Client: My target is a phospholipid N-methyltransferase from Paenibacillus: MKSNDSLLFLRSFVKSPKIVGSIVPSSRFLAKTMVKQAIWQEATAVAELGAGTGAITRYIQKNAHENTKVMLFEMDQTMRSMLQNEYPNFTSHPNAATLLNTMKNEGIHELDYIFSGLPFFNFERTLRDTLIEQIYHALKPGGQFIAFQYSLQMKKAGH

My starting design is a 64-residue minibinder: MKFGFLKMSIRYLKKNGNHYTFELQGPNGKTMRVTIVADDDDDEEAEEEAEEVAAEIAEVVEEE

Predicted complex (target, then binder):
């Protein structure tokens, strides 16, 4: 029986002062450049996994066209409520591991881009593989997954 | 549960600053692009970490 340590770890990671502090000073530039990877003129649907306090989300809002569908995923209910209030034109959802089911409920068949601030490499292997499968199947052929990389020394567990 | 059905081949496509882009191809030929965005000051170390990250994404459960 695998525990739900990955979900608890995800919540702790998102709320960690060290990670928030690490992202804030240089993360505005990083978040901006992550979002600029996308060709927004062609993007019809995108998702953000681990939206947190909206560090990447704010640049998605600045670049997305009005008709671009944006789904935000954030497990923390308080942060998710804040995102719903700040970005009322986006939808917000709790569980990135159910990405495909959420897309179905929203009438979205495929995504052009997926942006991630999630610490994939700190996740237990089963959760990580589940998320990767969801991402792979959610993207259109040739679609792009854009992920902020955290230190591998913190993450290299899979083994 | 075994995820061998999603084992992906990987090809390094390009580097643009601290953005490292790879192409991953699934067993049915469908591809996705994975861009790893590093926060490391050291380009060589950051590139190695990005390659390891991309390889981990492509390596879906081979624990048998």
């Amino acid at each position: 029986m695998k525990s739900n340590d990955s979900l608890l770890f995800l919540r702790s990671f998102v709320k960690s002062p060290k990670i928030v502090g690490s992202i804030v000073p240089s993360s505005r530039f990083l978040a901006k450049t992550m979002v600029k990877q996308a060709i927004w003129q062609e993007a019809t649907a995108v998702a953000e996994l681990g939206a947190g306090t909206g560090a990447i989300t704010r640049y998605i809002q600045k670049n997305a066209h009005e008709n671009t569908k944006v789904m935000l995923f954030e497990m923390d209910q308080t942060m998710r409520s804040m995102l719903q209030n700040e970005y009322p034109n986006f939808t917000s959802h709790p569980n990135a591991a159910t990405l495909l089911n959420t897309m179905k409920n929203e009438g979205i068949h495929e995504l052009d881009y997926i942006f991630s601030g999630l610490p994939f490499f700190n996740f237990e292997r089963t959760l990580r593989d589940t998320l990767i499968e969801q991402i792979y199947h959610a993207l259109k052929p040739g679609g792009q997954f854009i992920a902020f990389q955290y230190s591998l020394q913190m993450k290299k567990a899979g083994h | 549960m075994k995820f061998g059905f999603l084992k992906m081949s990987i090809r390094y496509l390009k580097k643009n600053g601290n953005h490292y882009t790879f192409e991953l191809q699934g067993p049915n030929g469908k591809t996705m692009r994975v861009t790893i965005v590093a926060d490391d000051d050291d380009d060589e170390e950051a590139e190695e970490e990005a390659e390891e990250v991309a390889a981990e994404i492509a390596e879906v459960v081979e624990e048998e």

How does it sit?

Consultant: Every structure and binding outcome here is computed, not measured. The binder's third strand pairs, backbone to backbone, with the target's stretch from Gly142 to Gln149. At one end, binder Lys30 meets target Tyr136, Leu139 and Pro141; at the other, binder Val37 rests on target Met34. The binder's helix lies across target Phe121, Ile132 and Leu152. This design is our initial running best.

Client: Tell me plainly whether lysine 30 to leucine, with valine 53 to leucine, helps or harms binding.

Consultant: Harms, by prediction. Binder Lys30 hydrogen-bonds to the backbone of target Tyr136 and Leu139, whereas leucine, with no side-chain donor, merely leans on Tyr136. Binder position 53 loses target Phe121, Gln149 and Leu152, and the binder docks differently. Either substitution could be responsible.

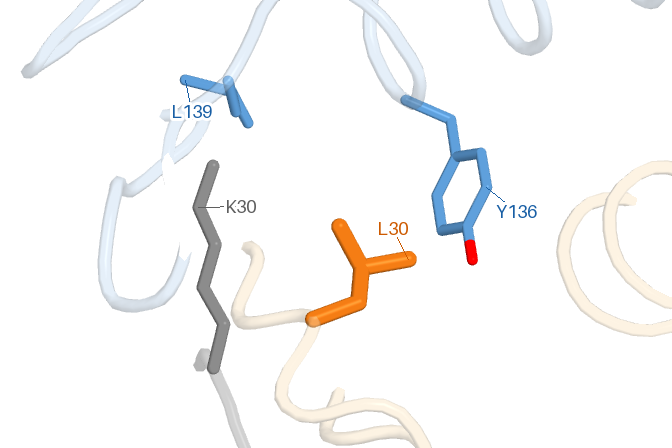
Lysine 30 to leucine, with the old binder overlaid on the new pose, the old side chain gray, the new orange, and target Tyr136 and Leu139 blue. In every panel, a dashed line is a polar contact in that particular model; some don't hold up in repeat predictions, and the text doesn't count them.

Client: Does phenylalanine 3 to leucine, with lysine 30 to methionine, gain or lose affinity?

Consultant: It loses a great deal of predicted affinity. Binder Leu3 reaches target Ile132, Glu133 and Tyr136, where phenylalanine only grazes Glu133, but the pose changes. Binder Met30 lies against target Tyr136 and Leu139 without lysine's hydrogen bonds, suggesting that length cannot replace a polar tip.

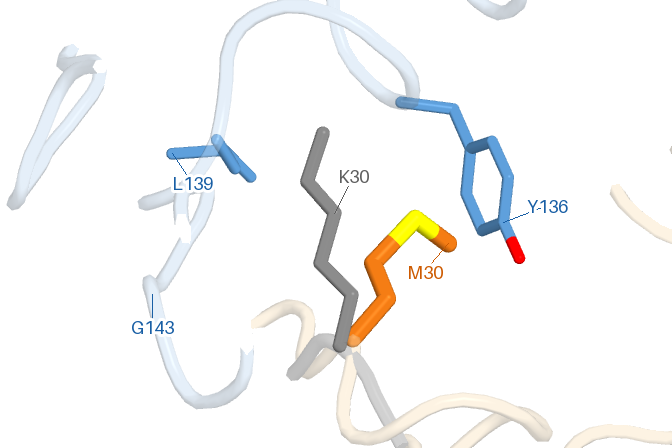
Lysine 30 to methionine near target Tyr136, Leu139 and Gly143, with the old binder overlaid on the new pose.

Client: I'm deciding whether to order valine 37 to serine with isoleucine 57 to valine. Does it bind better or worse than the running best?

Consultant: Worse; modelled binding drops. Binder Ser37 keeps the strand pairing and target Met34, and binder Val57 still meets target Ile132. Both offer less nonpolar surface, which probably loosens the fit. Binder His19 also loses its hydrogen bond to target Gln37.

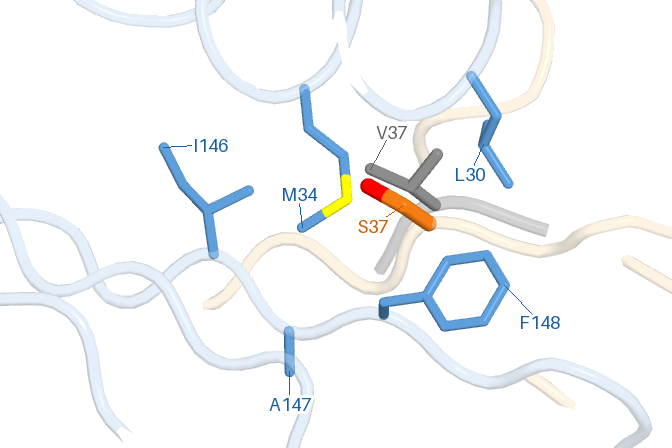
Valine 37 to serine among target Leu30, Met34 and Phe148.

Client: Good or bad for binding: glycine 26 to glutamate with valine 60 to isoleucine?

Consultant: Neither; the prediction is about the same, so neither is kept. Binder Glu26 gains a hydrogen bond to target Tyr136, and binder Ile60 adds target Arg128 to its neighbours. Meanwhile binder Leu6 leaves target Tyr136 and binder Val37 leaves target Met34, so gains and losses may cancel.

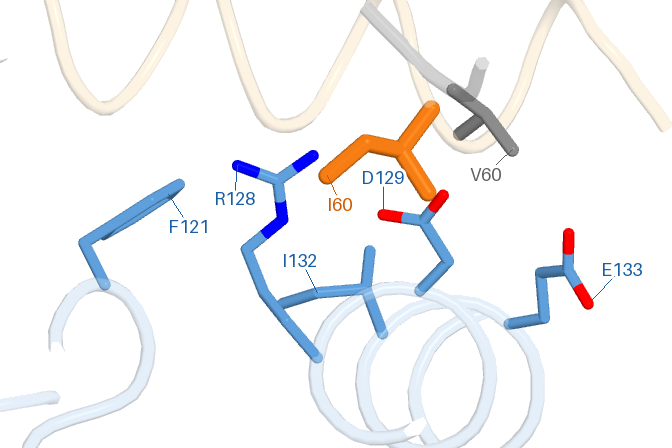
Valine 60 to isoleucine beside target Arg128, Asp129 and Ile132.

Client: Does valine 37 to tryptophan, with glutamate 59 to histidine, help or harm?

Consultant: It harms predicted binding. Binder Trp37 trades target Met34 for Pro25, Leu30 and Phe148, and loses its backbone hydrogen bond to target Gln149, as though the large ring disturbs the pairing. Binder position 59 gives up a faint touch on target Arg125, and binder Glu56 loses its salt bridge to target Arg128.

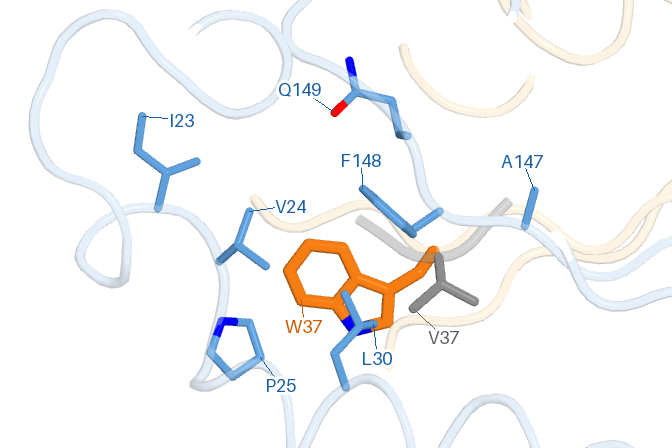
Valine 37 to tryptophan near target Pro25, Leu30, Phe148 and Gln149.

Client: Is affinity gained or lost with histidine 19 to serine plus lysine 30 to leucine?

Consultant: Lost, by a wide computed margin. Binder Ser19 keeps a hydrogen bond to target Gln37 but lets go of target Thr33. Binder Leu30 again lacks the hydrogen bonds to target Tyr136 and Leu139, so both ends of the sheet may be less well held.

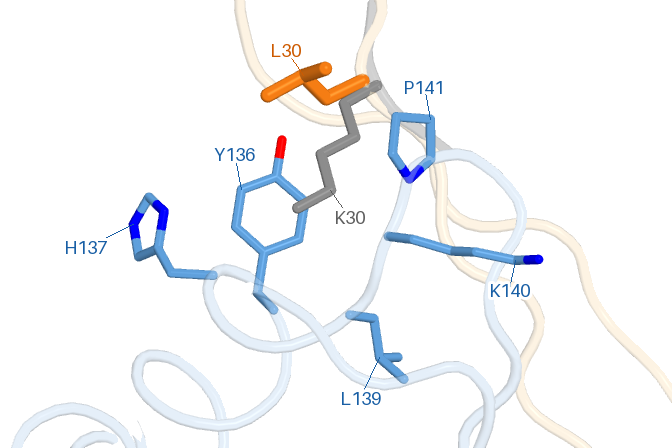
Lysine 30 to leucine beside target Tyr136, Leu139 and Pro141.

Client: If I order leucine 6 to aspartate with valine 37 to threonine, should I expect better or worse binding?

Consultant: Worse, the prediction says. Binder Leu6 rests on target Glu133 and Tyr136; aspartate leaves both, perhaps repelled by the glutamate. Binder Thr37 keeps the pairing and touches target Met34 and Phe148, but brings a hydroxyl into oily surroundings.

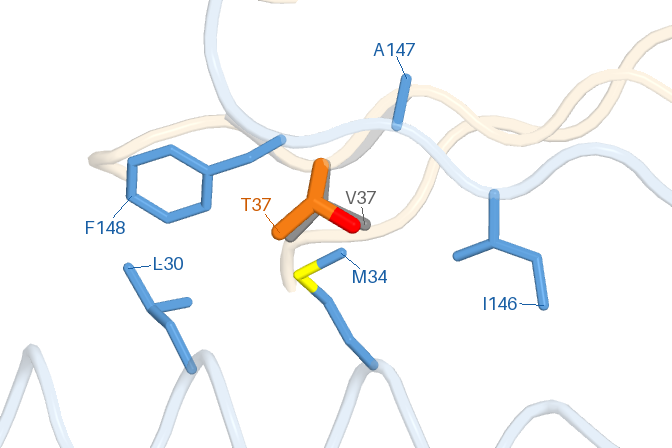
Valine 37 to threonine among target Leu30, Met34 and Phe148.

Client: Good or bad: valine 34 to leucine with glutamate 52 to arginine?

Consultant: Good for predicted binding, and both substitutions enter the running best. Binder Leu34 meets target Phe145 as valine does, possibly filling the space better. Binder Met32, Ile36 and Val61 pick up target Phe145, Phe121 and Tyr136, respectively. Binder Arg52 forfeits glutamate's contact with target Leu152 and salt bridge to Lys156, so its own contacts don't explain the gain. Neither substitution can be credited alone.

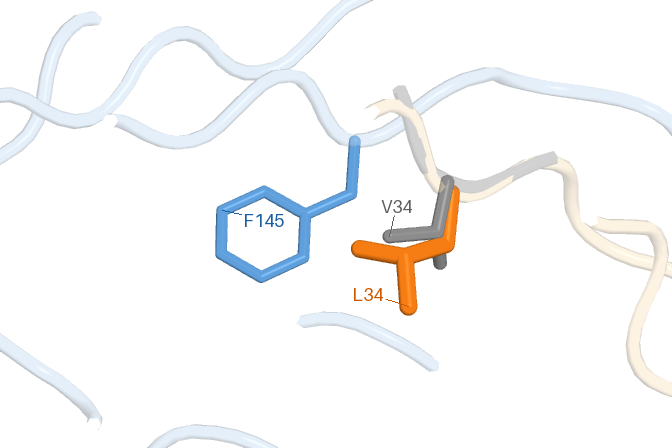
Valine 34 to leucine against target Phe145.

Client: Tell me plainly whether alanine 38 to valine, with glutamate 64 to glutamine, helps or harms.

Consultant: Helps, as modelled, and both are carried forward too. Binder Glu64 only skims target Glu133 and His137, while glutamine settles against target Glu133 and Tyr136 and hydrogen-bonds to His137. Removing a negative charge beside a glutamate plausibly allows that approach. Binder Val38 just brushes target Gln149, but may contribute, since binder Asn18 and Asp39 now reach target Leu30.

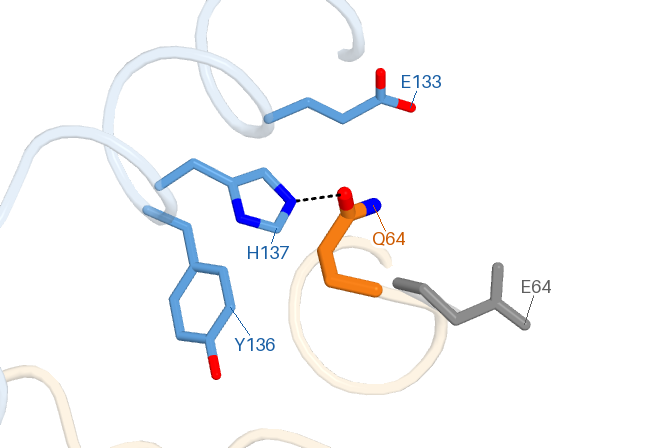
Glutamate 64 to glutamine beside target Glu133, Tyr136 and His137.

Client: Does histidine 19 to valine, with arginine 33 to isoleucine, gain or lose affinity?

Consultant: Neither; expected affinity is about level, and the running best stands. Binder Val19 loses histidine's hydrogen bond to target Thr33. Binder Ile33 still touches target Gln144 and pairs with Gly143 and Phe145. That pairing uses backbone atoms, which may explain the tolerance.

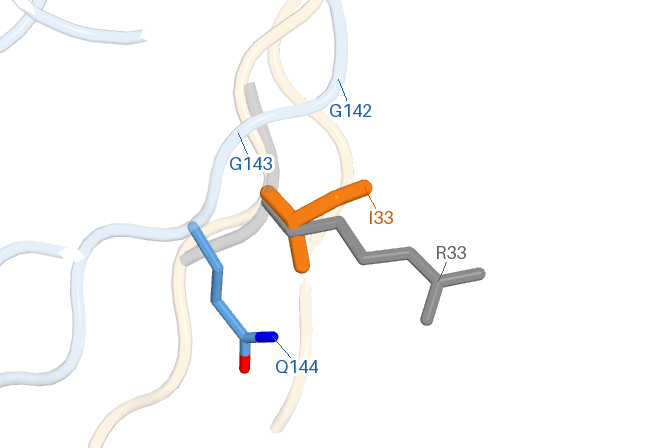
Arginine 33 to isoleucine alongside target Gly142, Gly143 and Gln144.

Client: I'm considering lysine 30 to tyrosine with glutamate 59 to serine. Better or worse than the running best?

Consultant: Much worse; predicted binding drops sharply. Binder Tyr30 retains target Pro141 and a hydrogen bond to the backbone of target Tyr136, but misses Leu139. A hydroxyl seems a poor replacement for lysine's amine, which can bridge backbone carbonyls. Binder Ser59 loses only a glancing contact with target Arg125, while binder Gln64 loses target Tyr136 and its bond to His137.

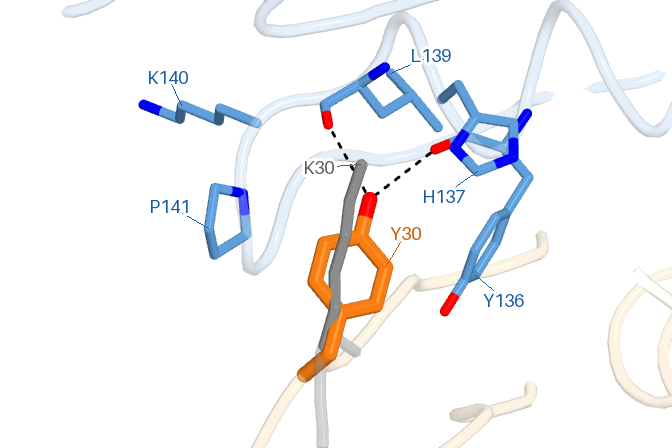
Lysine 30 to tyrosine near target Tyr136, Leu139 and Pro141.

Client: Good or bad for binding: valine 37 to threonine with valine 60 to leucine?

Consultant: Very bad, by prediction. In the running best, binder Val37 nestles among target Leu30, Met34 and Phe148. Threonine, similarly shaped but polar, keeps the pairing yet only Phe148 of that patch. Binder Leu60 retains target Asp129 and Ile132, but binder Val61 and Gln64 come off target Tyr136, so leucine may displace the helix end.

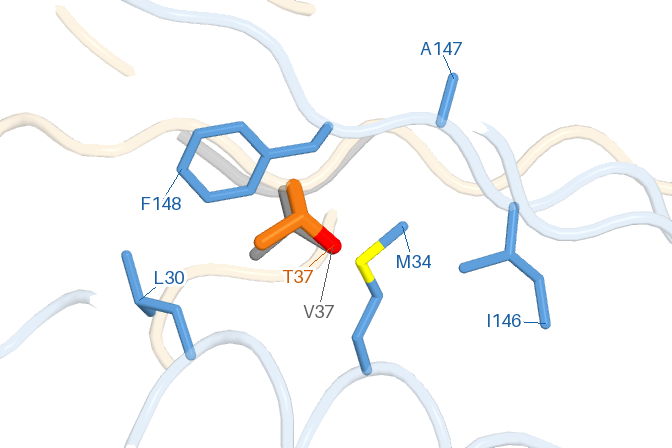
Valine 37 to threonine with target Leu30, Met34 and Phe148.

Client: Does lysine 30 to valine, with valine 37 to tyrosine, help or harm?

Consultant: It harms computed binding severely. Binder Val30 makes none of lysine's hydrogen bonds and hardly reaches target Pro141 and Gly142. Binder Tyr37 keeps target Leu30 and Phe148 but loses Met34, and the binder shifts, possibly to accommodate the ring.

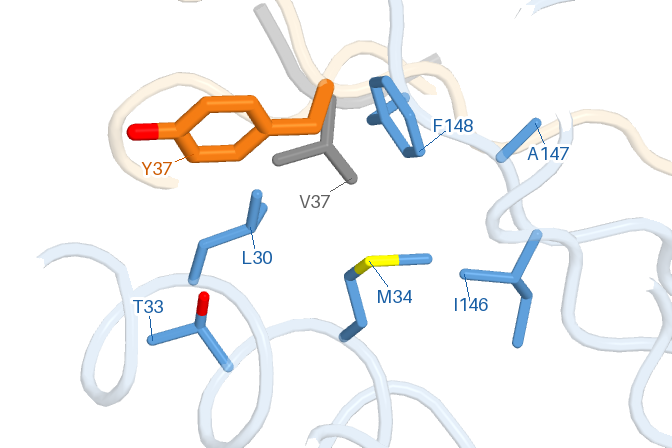
Valine 37 to tyrosine among target Leu30, Met34 and Phe148.

Client: Does lysine 30 to leucine, with valine 37 to aspartate, gain or lose affinity?

Consultant: It is predicted to lose heavily. Binder Leu30 again sheds the hydrogen bonds. Binder Asp37 leaves target Leu30 and Met34, and its backbone pairing slides from target Ala147 and Gln149 to Gln149 and Ser151. The cost of burying a charge could drive this shift in pose.

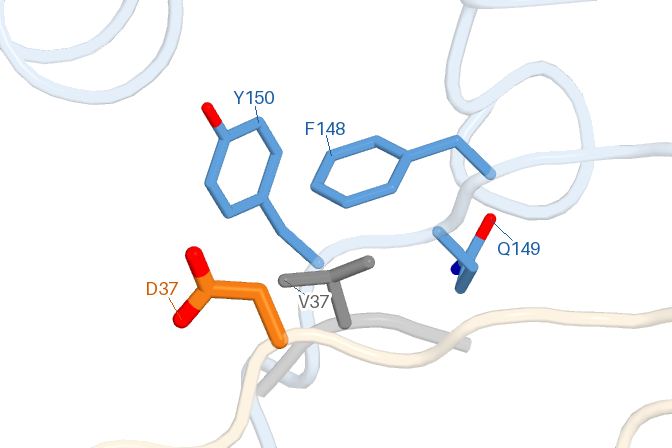
Valine 37 to aspartate near target Phe148, Gln149 and Tyr150, with the old binder overlaid on the new pose.

Client: Would histidine 19 to serine, with isoleucine 36 to glutamine, bind better or worse if I ordered it?

Consultant: Neither; modelled binding is about the same, and the running best stays. Binder Ser19 loses the hydrogen bond to target Thr33, while binder Gln36 sits closer against target Gln149. Serine's tolerance here suggests that the earlier trial pairing it with binder Leu30 suffers mainly from losing lysine, though the backgrounds differ.

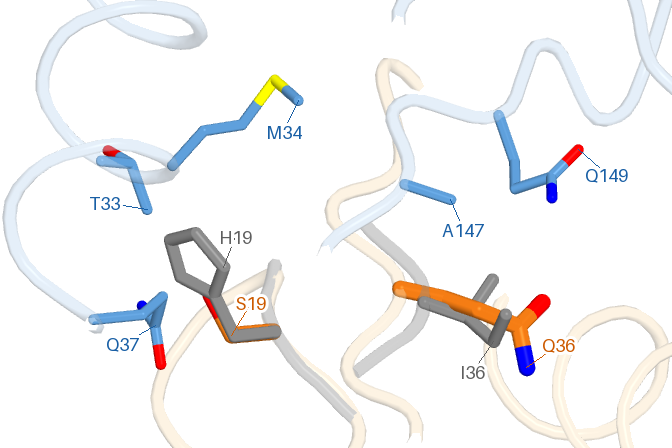
Histidine 19 to serine and isoleucine 36 to glutamine, with target Thr33, Gln37 and Gln149.

Client: Good or bad: lysine 30 to arginine with valine 61 to threonine?

Consultant: Bad for predicted binding. Binder Arg30 preserves the hydrogen bonds and adds one to the backbone of target His137, but loses target Pro141. Binder Thr61 swaps contact with target Tyr136 for a backbone hydrogen bond to target Asp129. The fault could lie with either substitution.

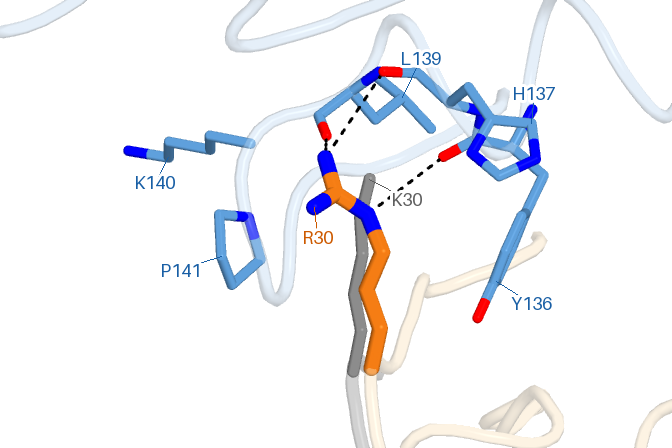
Lysine 30 to arginine beside target Tyr136, His137, Leu139 and Pro141.

Client: Which design comes out best overall?

Consultant: The strongest predicted binder carries valine 34 to leucine, alanine 38 to valine, glutamate 52 to arginine and glutamate 64 to glutamine, and its interface is modelled with confidence: MKFGFLKMSIRYLKKNGNHYTFELQGPNGKTMRLTIVVDDDDDEEAEEEAERVAAEIAEVVEEQ

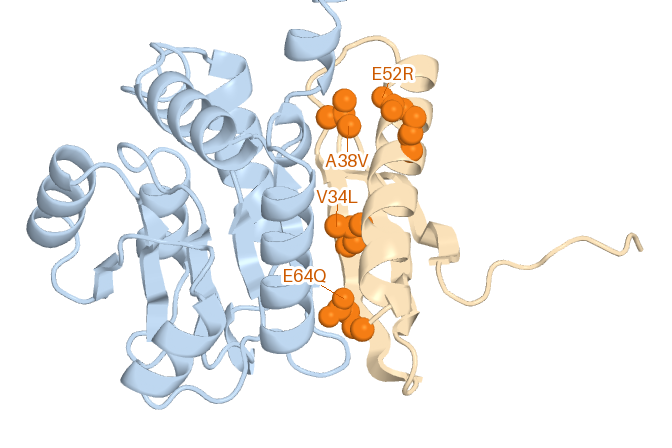
The final complex, with the target pale blue, the binder pale orange and side chains that differ from the start as orange spheres.

Client: So what does this target want from a binder?

Consultant: The predictions favor a strand paired along target Gly142 to Gln149 and secured at both ends. At binder position 30 they favor lysine, donating hydrogen bonds to the backbone of target Tyr136 and Leu139. At binder position 37 they favor valine, compact and nonpolar against target Leu30, Met34 and Phe148. Every trial replacing either fares worse, although substitutions always come in pairs, so individual roles are inferred.

The favored design also sets binder Leu34 on target Phe145, nonpolar helix residues over target Phe121, Ile132 and Tyr136, and neutral binder Gln64 beside target Glu133 and His137. Binder positions 19, 33 and 36 appear more forgiving. The predictions argue against nonpolar or aromatic side chains at binder position 30, and against polar, charged or bulky aromatic ones at 37.